Designing a nanobody against a BrnT family toxin

This site asks a binder to handle several kinds of chemistry at once. Its strands expose aromatic and aliphatic side chains, a neighboring loop carries aspartates, and a helical stretch presents lysine and arginine. A nanobody has to cover the greasy part while finding partners for any charges it buries. The target is a BrnT family toxin from an Acidobacteriota bacterium, possibly just one domain of it.

Target sequence: MFRWDESKREKVIAEHGVDFAGIEDVFDDPFGVYYDDFNHSGEEMRYAVIGKTARYGLVILIFSAQGEEIRFITARRAEKWMVKKYERQRKRY

Starting nanobody: DVQLVESGGGLVQPGGSLRLSCAYSGSISSISLRDWYRQAPGKERELVAGIKIVPFLPADSTNYADSVKGRFTISRDSAKNTVYLQMNSLKPEDTAVYYCNARVPRVEEDYEYWGQGTQVTVSS

This is the structural model for those sequences.
């Protein structure tokens, strides 16, 4: 189950050009690179995934997870270091 | 402090089976890559099988070297902090020291841990 704050969705579109509704397929990328304890902010445990999306290519998505519910926090297109991490993961296969 | 310990190696005849175990002690991230490597005498260490563990995803992602596909199966038991390699239809070419490995992705250097290895010998 994916969810997000609609006002945050609009802000991320305006600031990064990425729509949360267009990146759910990032979790289908078998080469996705996952980080736990990413970018700690307050009391919430945050994760990250660097992975491919059909609409935007390689992105990073910051999210929280509780059970089967995944809440999107922010997203943007991958930076150079993220591309390097992804390429290393892909070479493992 | 993380330590990995392999077990289940031994001597087996061609066509036989073995199950290797890799237990870890200590605290490792809930997200990790768990791999089996092997090294035969005079050869480079090679990836045999791997499993990507991401607890909130419905299934683990697995990968196998072409030489073992269909014969070896990697799996895990999260309750026992253990990763397994089921090796079936063993061949003399599978003779090697088998090592388990755990890698935790990080922005800078990944954390990486190795076991000491367990010998698998396939011979008549």
């Amino acid at each position: 189950m994916f969810r997000w704050d609609e006002s945050k969705r609009e802000k991320v579109i305006a600031e990064h050009g990425v729509d949360f509704a267009g990146i759910e397929d990032v979790f289908d990328d078998p080469f996705g690179v996952y980080y736990d304890d990413f970018n700690h902010s307050g009391e919430e445990m945050r994760y990250a995934v660097i992975g491919k999306t059909a609409r935007y290519g390689l992105v990073i998505l910051i999210f929280s997870a509780q059970g089967e519910e995944i809440r999107f926090i922010t997203a943007r297109r991958a930076e150079k270091w993220m591309v390097k991490k992804y390429e290393r993961q892909r070479k493992r296969y | 402090d993380v330590q990995l310990v392999e077990s289940g190696g031994g001597l087996v005849q061609p066509g036989g089976s073995l199950r290797l175990s890799c237990a870890y002690s200590g605290s490792i991230s809930s997200i990790s890559l768990r791999d089996w490597y092997r090294q035969a005498p005079g050869k480079e260490r090679e990836l045999v099988a791997g499993i990507k563990i991401v607890p909130f995803l419905p299934a683990d992602s697995t990968n196998y070297a072409d030489s073992v596909k269909g014969r070896f199966t990697i799996s895990r038991d999260s309750a026992k902090n253990t990763v397994y390699l089921q090796m079936n239809s063993l061949k003399p070419e599978d003779t090697a020291v088998y090592y388990c490995n755990a890698r935790v992705p990080r922005v800078e250097e990944d954390y990486e841990y190795w076991g000491q290895g367990t010998q698998v010998t396939v011979s008549s």

All structures and outcomes here come from computer prediction, and none has been confirmed by experiment. Numbering is sequential along each chain and follows no antibody scheme. Every change is in the nanobody, and each mutant is compared with the parent, meaning the best design so far.

The first mutant, Pro105 to Val with Arg106 to Thr, ranks far lower than the starting design. In the parent's CDR3, Pro105 rests on the target's Val33 and Tyr35, and the backbone of Arg106 hydrogen-bonds to the target's Lys85. The mutant has no reliable pose to inspect. Proline restricts the backbone, so replacing it may loosen the loop.

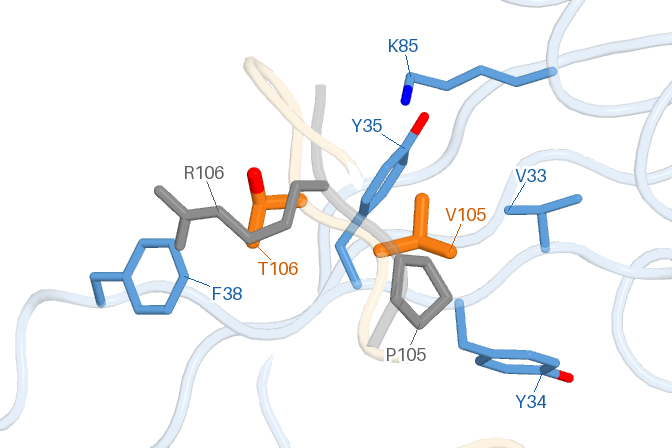
Pro105 to Val and Arg106 to Thr near the target's Val33, Tyr35 and Lys85, with old side chains in gray, new ones in orange and target residues in blue. Throughout, dashed lines are the polar contacts of just the one model drawn; the discussion ignores those that don't recur across predictions.

Ile31 to Phe with Phe56 to Tyr is predicted to destabilize the complex severely. Ile31 in CDR1 lies against the target's Tyr34, Asp36 and Tyr47, while Phe56 in CDR2 sits among the target's Tyr34, Tyr47, Phe63 and Ala65. No convincing complex emerges. Either the larger side chain at 31 or the added hydroxyl at 56 could be hard to accommodate.

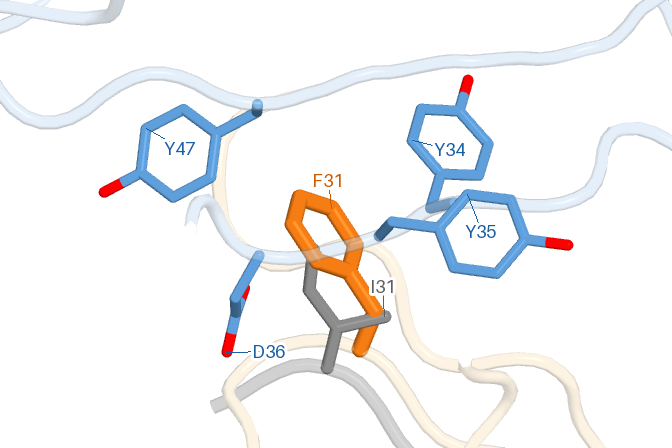
Ile31 to Phe beside the target's Tyr34, Asp36 and Tyr47.

With Ser29 to Arg, Pro105 to Tyr and Arg106 to Gln, the modelled interaction gets much weaker. Ser29 in CDR1 hydrogen-bonds to the target's Asp36 in the parent. Arginine might seem a natural partner for that acid, but it is far longer, and CDR3 is altered too. The pose is too uncertain to say which matters.

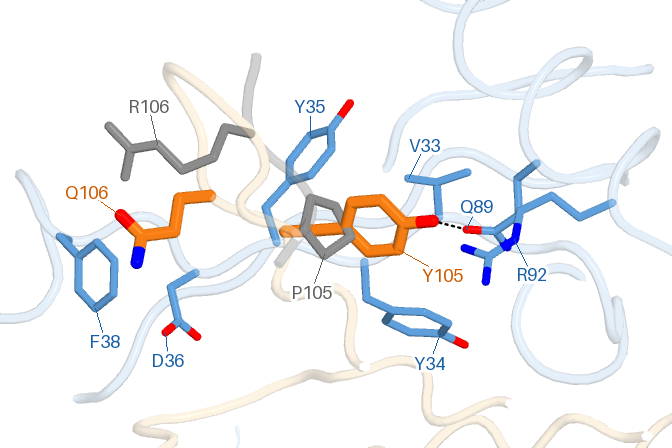
Pro105 to Tyr and Arg106 to Gln near the target's Val33, Tyr35 and Asp36.

Leu57 to Gly, Pro105 to Glu and Glu108 to Asp together rank far lower, with no dependable placement. Glycine removes the side chain that leans on the target's Tyr34, and glutamate puts a charge where proline covers the target's Val33 and Tyr35. Both are plausible costs. Glu108 reaches the target's Lys85 through its backbone, which aspartate could in principle also do.

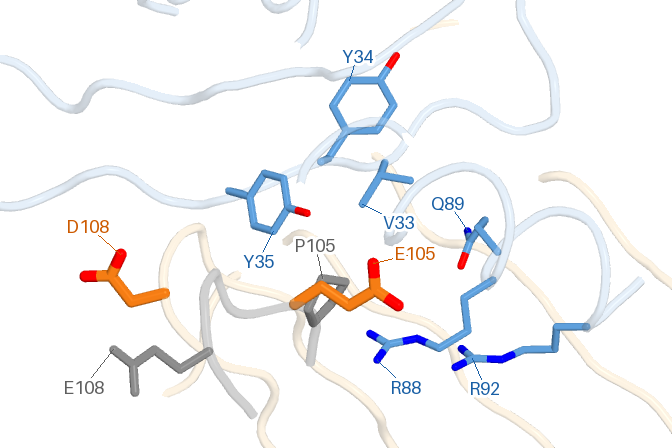
Pro105 to Glu and Glu108 to Asp with the target's Val33, Tyr35 and Arg92.

Lys52 to Arg with Asp110 to Arg is predicted to be very harmful. Lys52 in CDR2 hydrogen-bonds to the backbone of the target's Pro30 and Gly32, and Asp110 forms a salt bridge with the target's Lys85. The docking becomes uncertain. Reversing the charge at 110 presumably turns attraction into repulsion, and arginine's broad tip may fit poorly at 52.

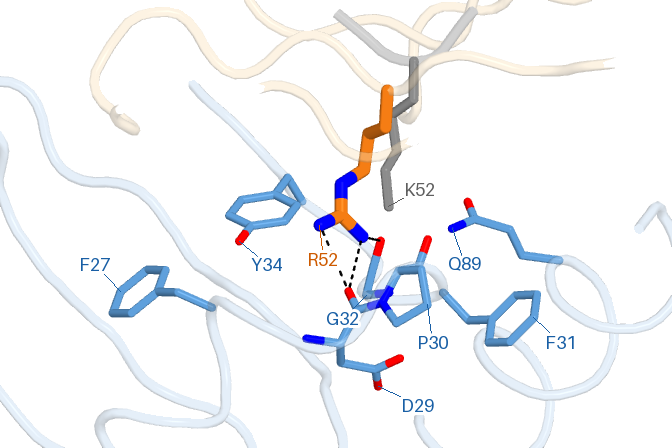
Lys52 to Arg beside the target's Pro30, Phe31 and Gly32.

Ile31 to Met with Leu33 to Lys ranks higher. Met31 keeps the contacts with the target's Tyr34, Asp36 and Tyr47. Where Leu33 lay against the target's Gln89 and Arg92, Lys33 hydrogen-bonds to the backbone of Arg92 and rests on Tyr93. The nanobody's Leu47 also reaches that tyrosine, and its Glu112 replaces its Asp35 as the salt-bridge partner of Arg92. Lysine may suit this spot because it offers both a hydrocarbon stem and a hydrogen-bond donor, though its effect cannot be separated from methionine's. Both changes are kept in the new parent.

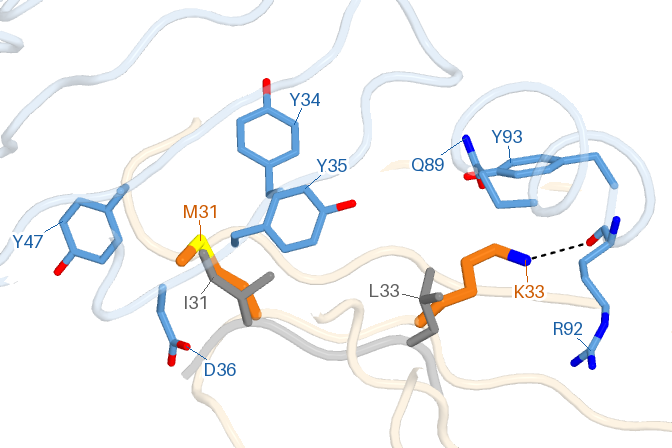
Ile31 to Met and Leu33 to Lys with the target's Tyr34, Tyr47, Arg92 and Tyr93.

Ser30 to Glu, Val54 to Ile and Arg103 to His are together predicted to stabilize the complex. Arg103 holds a positive charge close to the target's Arg92, whereas His103 lies against that arginine and hydrogen-bonds to the target's Gln89. Relief of repulsion is a likely contributor, though no mutant isolates it. Ile54 stays on the target's Tyr34, and position 30 goes from grazing the target's Asp36 to having no consistent contact.

Elsewhere, the nanobody's Lys52 gains a hydrogen bond to the target's Tyr93, Leu57 meets the target's Phe27, and Arg106 forms a salt bridge with the target's Asp36. Leu47, Val107 and Glu108 lose contacts with the target's Arg92, Trp81 and Lys85, respectively. This mutant becomes the parent, with all three changes carried forward.

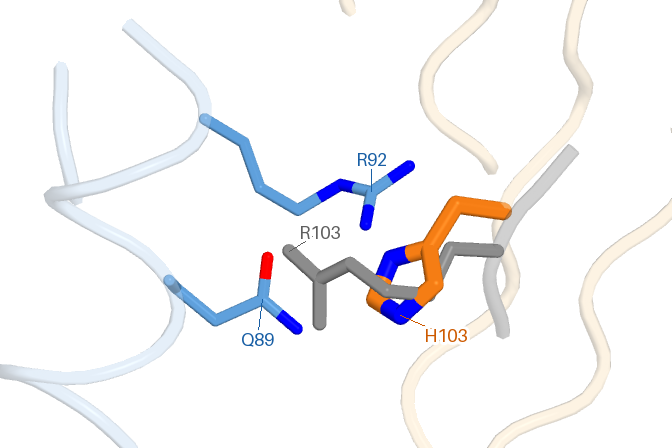
Arg103 to His beside the target's Gln89 and Arg92.

For Met31 to Val with Glu108 to Gly, the modelled interaction gets weaker. Met31 now spans the target's Tyr34, Tyr35, Asp36 and Tyr47, but the shorter valine reaches only Tyr34 and Asp36. Glu108 hardly meets the target's Lys85, while Gly108 makes a backbone hydrogen bond to it. The nanobody's Glu30 gains hydrogen bonds to the target's Asp36 and Tyr47, but brings its negative charge near that aspartate. Leu57 leaves the target's Phe27, and Arg106 loses its salt bridge with Asp36. These costs apparently outweigh the new hydrogen bonds.

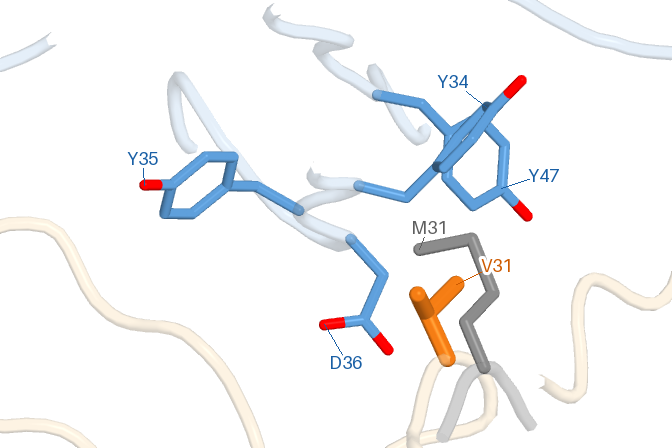
Met31 to Val against the target's Tyr34, Tyr35, Asp36 and Tyr47.

Phe56 to Lys with Glu108 to Leu ranks far lower and yields no trustworthy pose. Glu108 has little contact to lose, so suspicion falls on position 56, where a charged amine replaces a ring in a largely hydrophobic patch of the target.

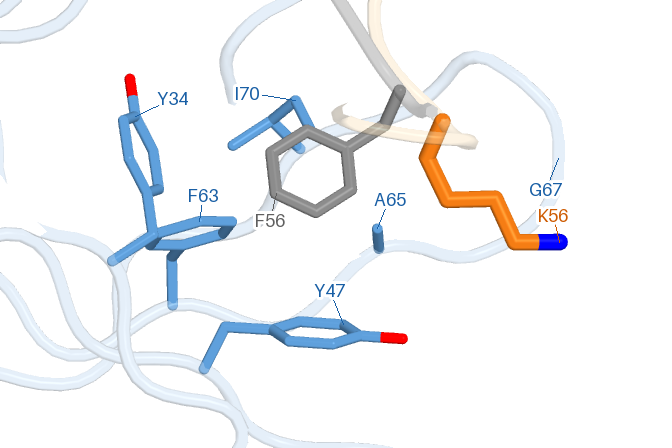
Phe56 to Lys among the target's Tyr34, Tyr47, Phe63 and Ala65.

Ser29 to Ala with Phe56 to Leu is predicted to be strongly destabilizing. Alanine has no hydroxyl to offer the target's Asp36 and only brushes it. Leu56 still meets the target's Tyr47, Phe63 and Ala65 but loses Tyr34. The hydrogen bonds from Lys52 to the target's Tyr93 and from His103 to the target's Gln89 also disappear. Hydrophobicity alone may not be enough at 56, although the missing serine could matter as much.

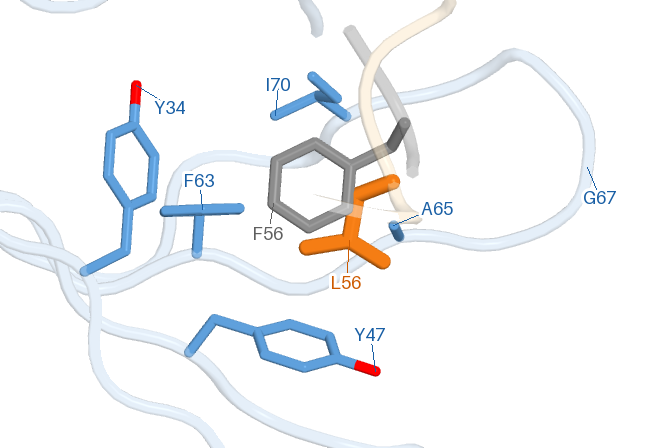
Phe56 to Leu among the target's Tyr34, Tyr47, Phe63 and Ala65.

The modelled interaction gets much weaker with Ser29 to Asn and Phe56 to Tyr, and the orientation is unresolved. Asparagine can still donate a hydrogen bond and tyrosine keeps the ring, but both are larger than what they replace. The fit at the target's Asp36, or in the aromatic patch, may leave little spare room.

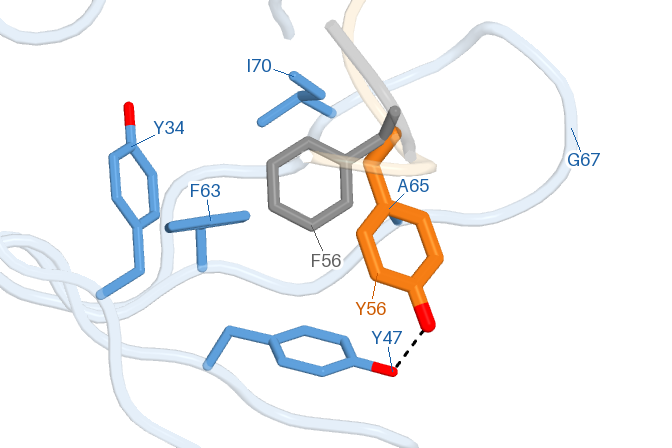
Phe56 to Tyr near the target's Tyr34, Tyr47, Phe63 and Ala65.

Lys52 to Ser with Val107 to Asn ranks far lower, without a credible pose. Serine is probably too short to link the target's Pro30, Gly32 and Tyr93 as lysine does. Val107 rests on the target's Asp37 and Phe38 and makes backbone hydrogen bonds to Asp37 and Lys85, and a polar amide may cover that phenylalanine less well.

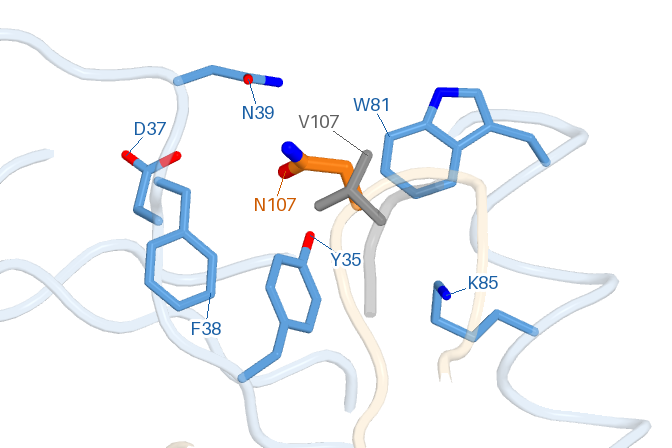
Val107 to Asn near the target's Asp37, Phe38 and Lys85.

Ser29 to Tyr with Pro105 to Tyr is predicted to do great harm. Large rings replace compact residues at the target's Asp36 and at its Val33 and Tyr35. Crowding is a reasonable guess, but there is no settled structure to check it against.

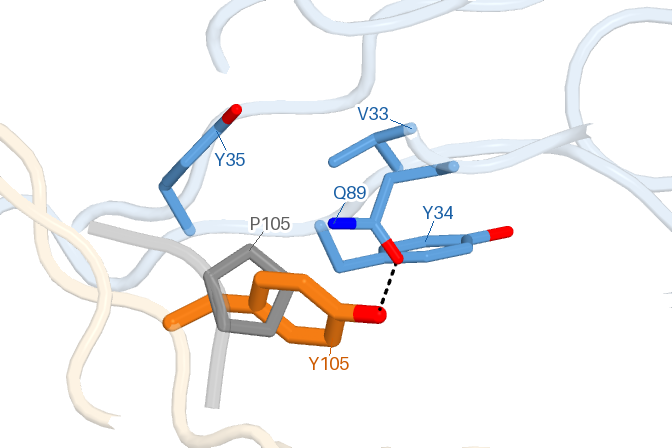
Pro105 to Tyr beside the target's Val33, Tyr34 and Tyr35.

Combining Pro105 to Arg, Val107 to Ile and Glu108 to Lys makes the modelled interaction far weaker, with no firm placement. CDR3 loses its proline and becomes much more positive near the target's Lys85, and either could unsettle it. The milder change at 107 cannot be judged in this company.

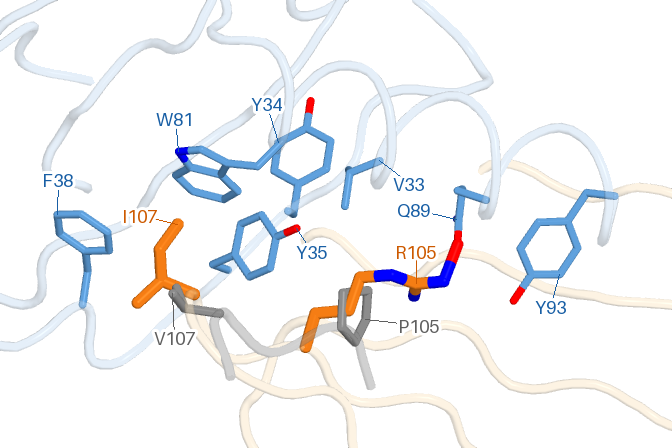
Pro105 to Arg and Val107 to Ile near the target's Val33, Tyr35 and Phe38.

Ser29 to Tyr, Arg106 to Phe and Glu112 to Asp rank far lower, again with an uncertain pose. In this parent Arg106 forms salt bridges with the target's Asp36 and Asp37, which phenylalanine cannot do. Ser29 serves the same acidic loop, and the shorter aspartate at 112 may struggle to reach the target's Arg92.

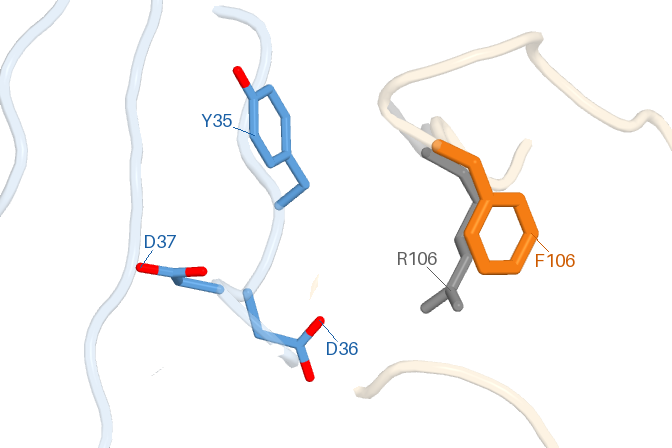
Arg106 to Phe beside the target's Tyr35, Asp36 and Asp37.

Ile54 to Asp with Leu57 to Ile is predicted to destabilize the complex greatly, and no clear binding mode remains. Ile54 lies on the target's Tyr34 and Leu57 on its Phe27. A carboxylate against an aromatic ring seems the likelier problem, though the altered branching at 57 may contribute.

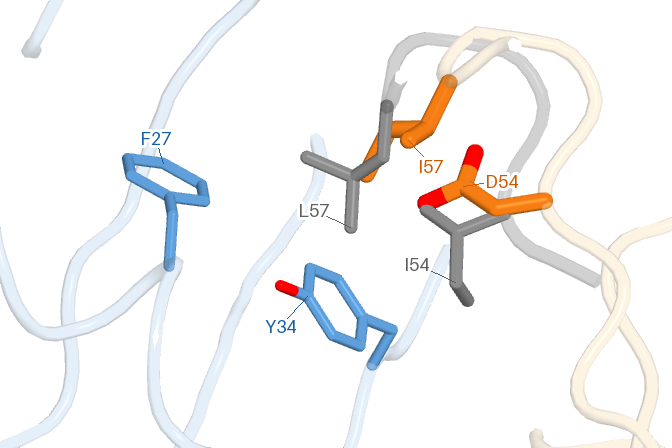
Leu57 to Ile and Ile54 to Asp, laid onto the parent's pose, with the target's Phe27 and Tyr34.

With Ile54 to Trp and Arg106 to Ile, the design ranks far lower and cannot be placed reliably. Tryptophan may be too bulky for the space beside the target's Tyr34, and isoleucine has no charge to pair with the target's Asp36 and Asp37.

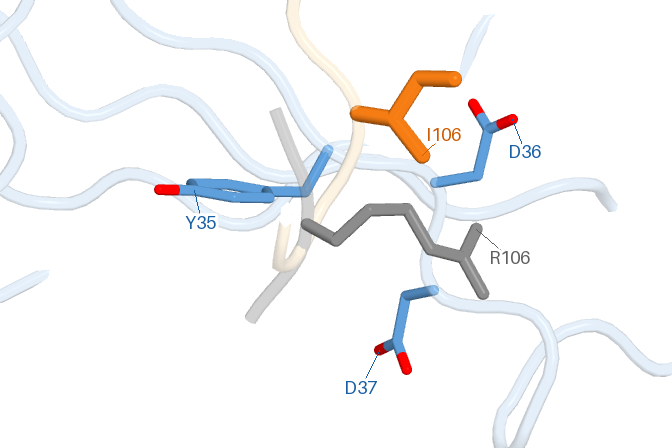
Arg106 to Ile next to the target's Tyr35, Asp36 and Asp37.

Ile54 to Val with Pro105 to Phe makes the modelled interaction much weaker. Val54, the starting residue, still touches the target's Tyr34. Phe105 keeps the target's Val33 and Tyr35 and extends to Gln89, while the nanobody's His103 shifts its hydrogen bond from Gln89 to Arg92 and Lys52 loses the target's Tyr93. The contacts do not fully explain so large a drop, but proline may help by shaping the loop.

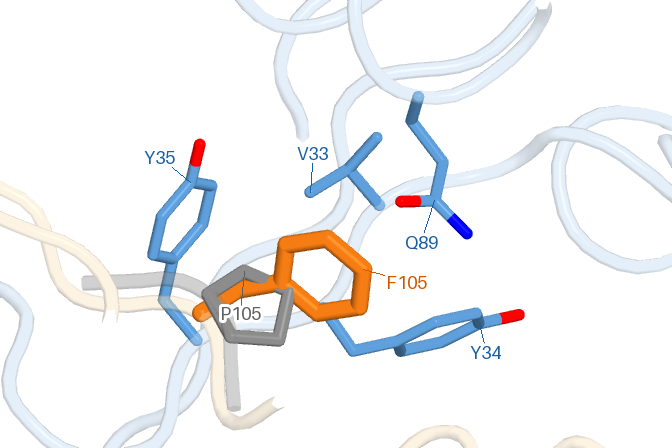
Pro105 to Phe with the target's Val33, Tyr35 and Gln89.

Met31 to Ile, His103 to Tyr and Arg106 to Gly are together predicted to be harmful. Ile31 keeps the target's Tyr34, Tyr35 and Tyr47 but loses Asp36. Tyr103 lies against the target's Arg88, Gln89 and Arg92 without histidine's hydrogen bond. Gly106 retains the backbone bond to the target's Lys85 but forfeits the salt bridges. Val107 trades the target's Asp37 for Tyr35, and Leu57 leaves its Phe27. A looser hold on the acidic loop is a plausible cause.

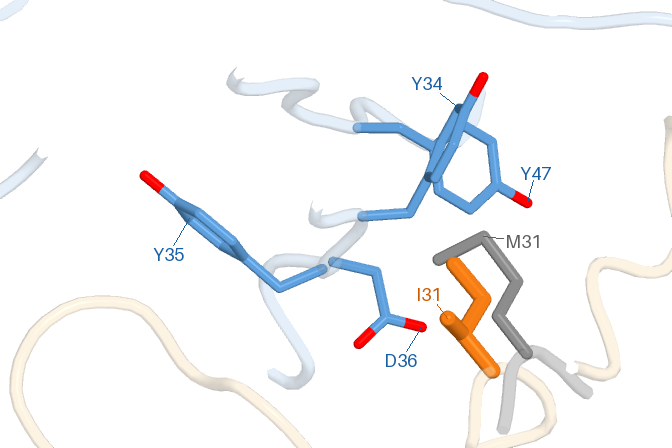
Met31 to Ile against the target's Tyr34, Tyr35, Asp36 and Tyr47.

The best design overall carries Ser30 to Glu, Ile31 to Met, Leu33 to Lys, Val54 to Ile and Arg103 to His. It ranks far higher than the starting nanobody, and its interface is predicted with confidence.

Final nanobody: DVQLVESGGGLVQPGGSLRLSCAYSGSISEMSKRDWYRQAPGKERELVAGIKIIPFLPADSTNYADSVKGRFTISRDSAKNTVYLQMNSLKPEDTAVYYCNAHVPRVEEDYEYWGQGTQVTVSS

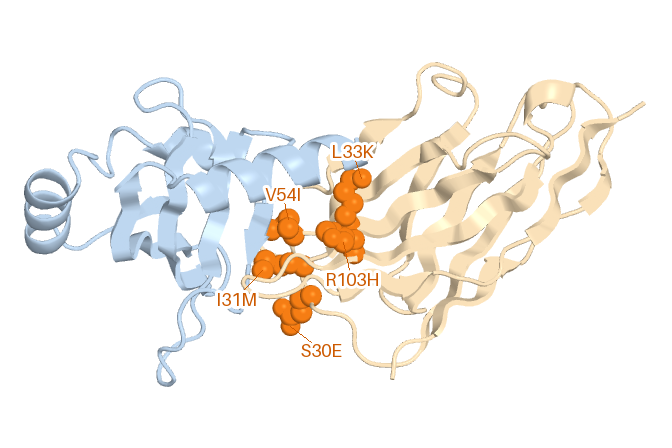
The whole final complex, with the target in pale blue, the nanobody in pale orange and side chains that differ from the start as orange spheres.

Since every mutant combines changes, the preferences at single positions remain inferences. On the target's hydrophobic surface, the predictions favor Phe56 among Tyr34, Tyr47, Phe63 and Ala65, supported by a long, flexible Met31 and medium aliphatic side chains at 54 and 57. They favor Pro105 over the target's Val33 and Tyr35, and Val107 at its Phe38.

Around that core, they favor a small donor, Ser29, and a positive Arg106 at the target's acidic loop, with Lys52 reaching the backbone of its Pro30 and Gly32. At the target's Gln89, Arg92 and Tyr93, the preferred set is Lys33, a largely neutral hydrogen-bonding His103 and an acidic Glu112. The predictions argue against replacing Ser29, Phe56, Pro105 or Arg106, putting charges on the hydrophobic surface, adding bulky rings in place of compact residues, or pointing positive side chains at the charged tips of the target's Lys85 and Arg92.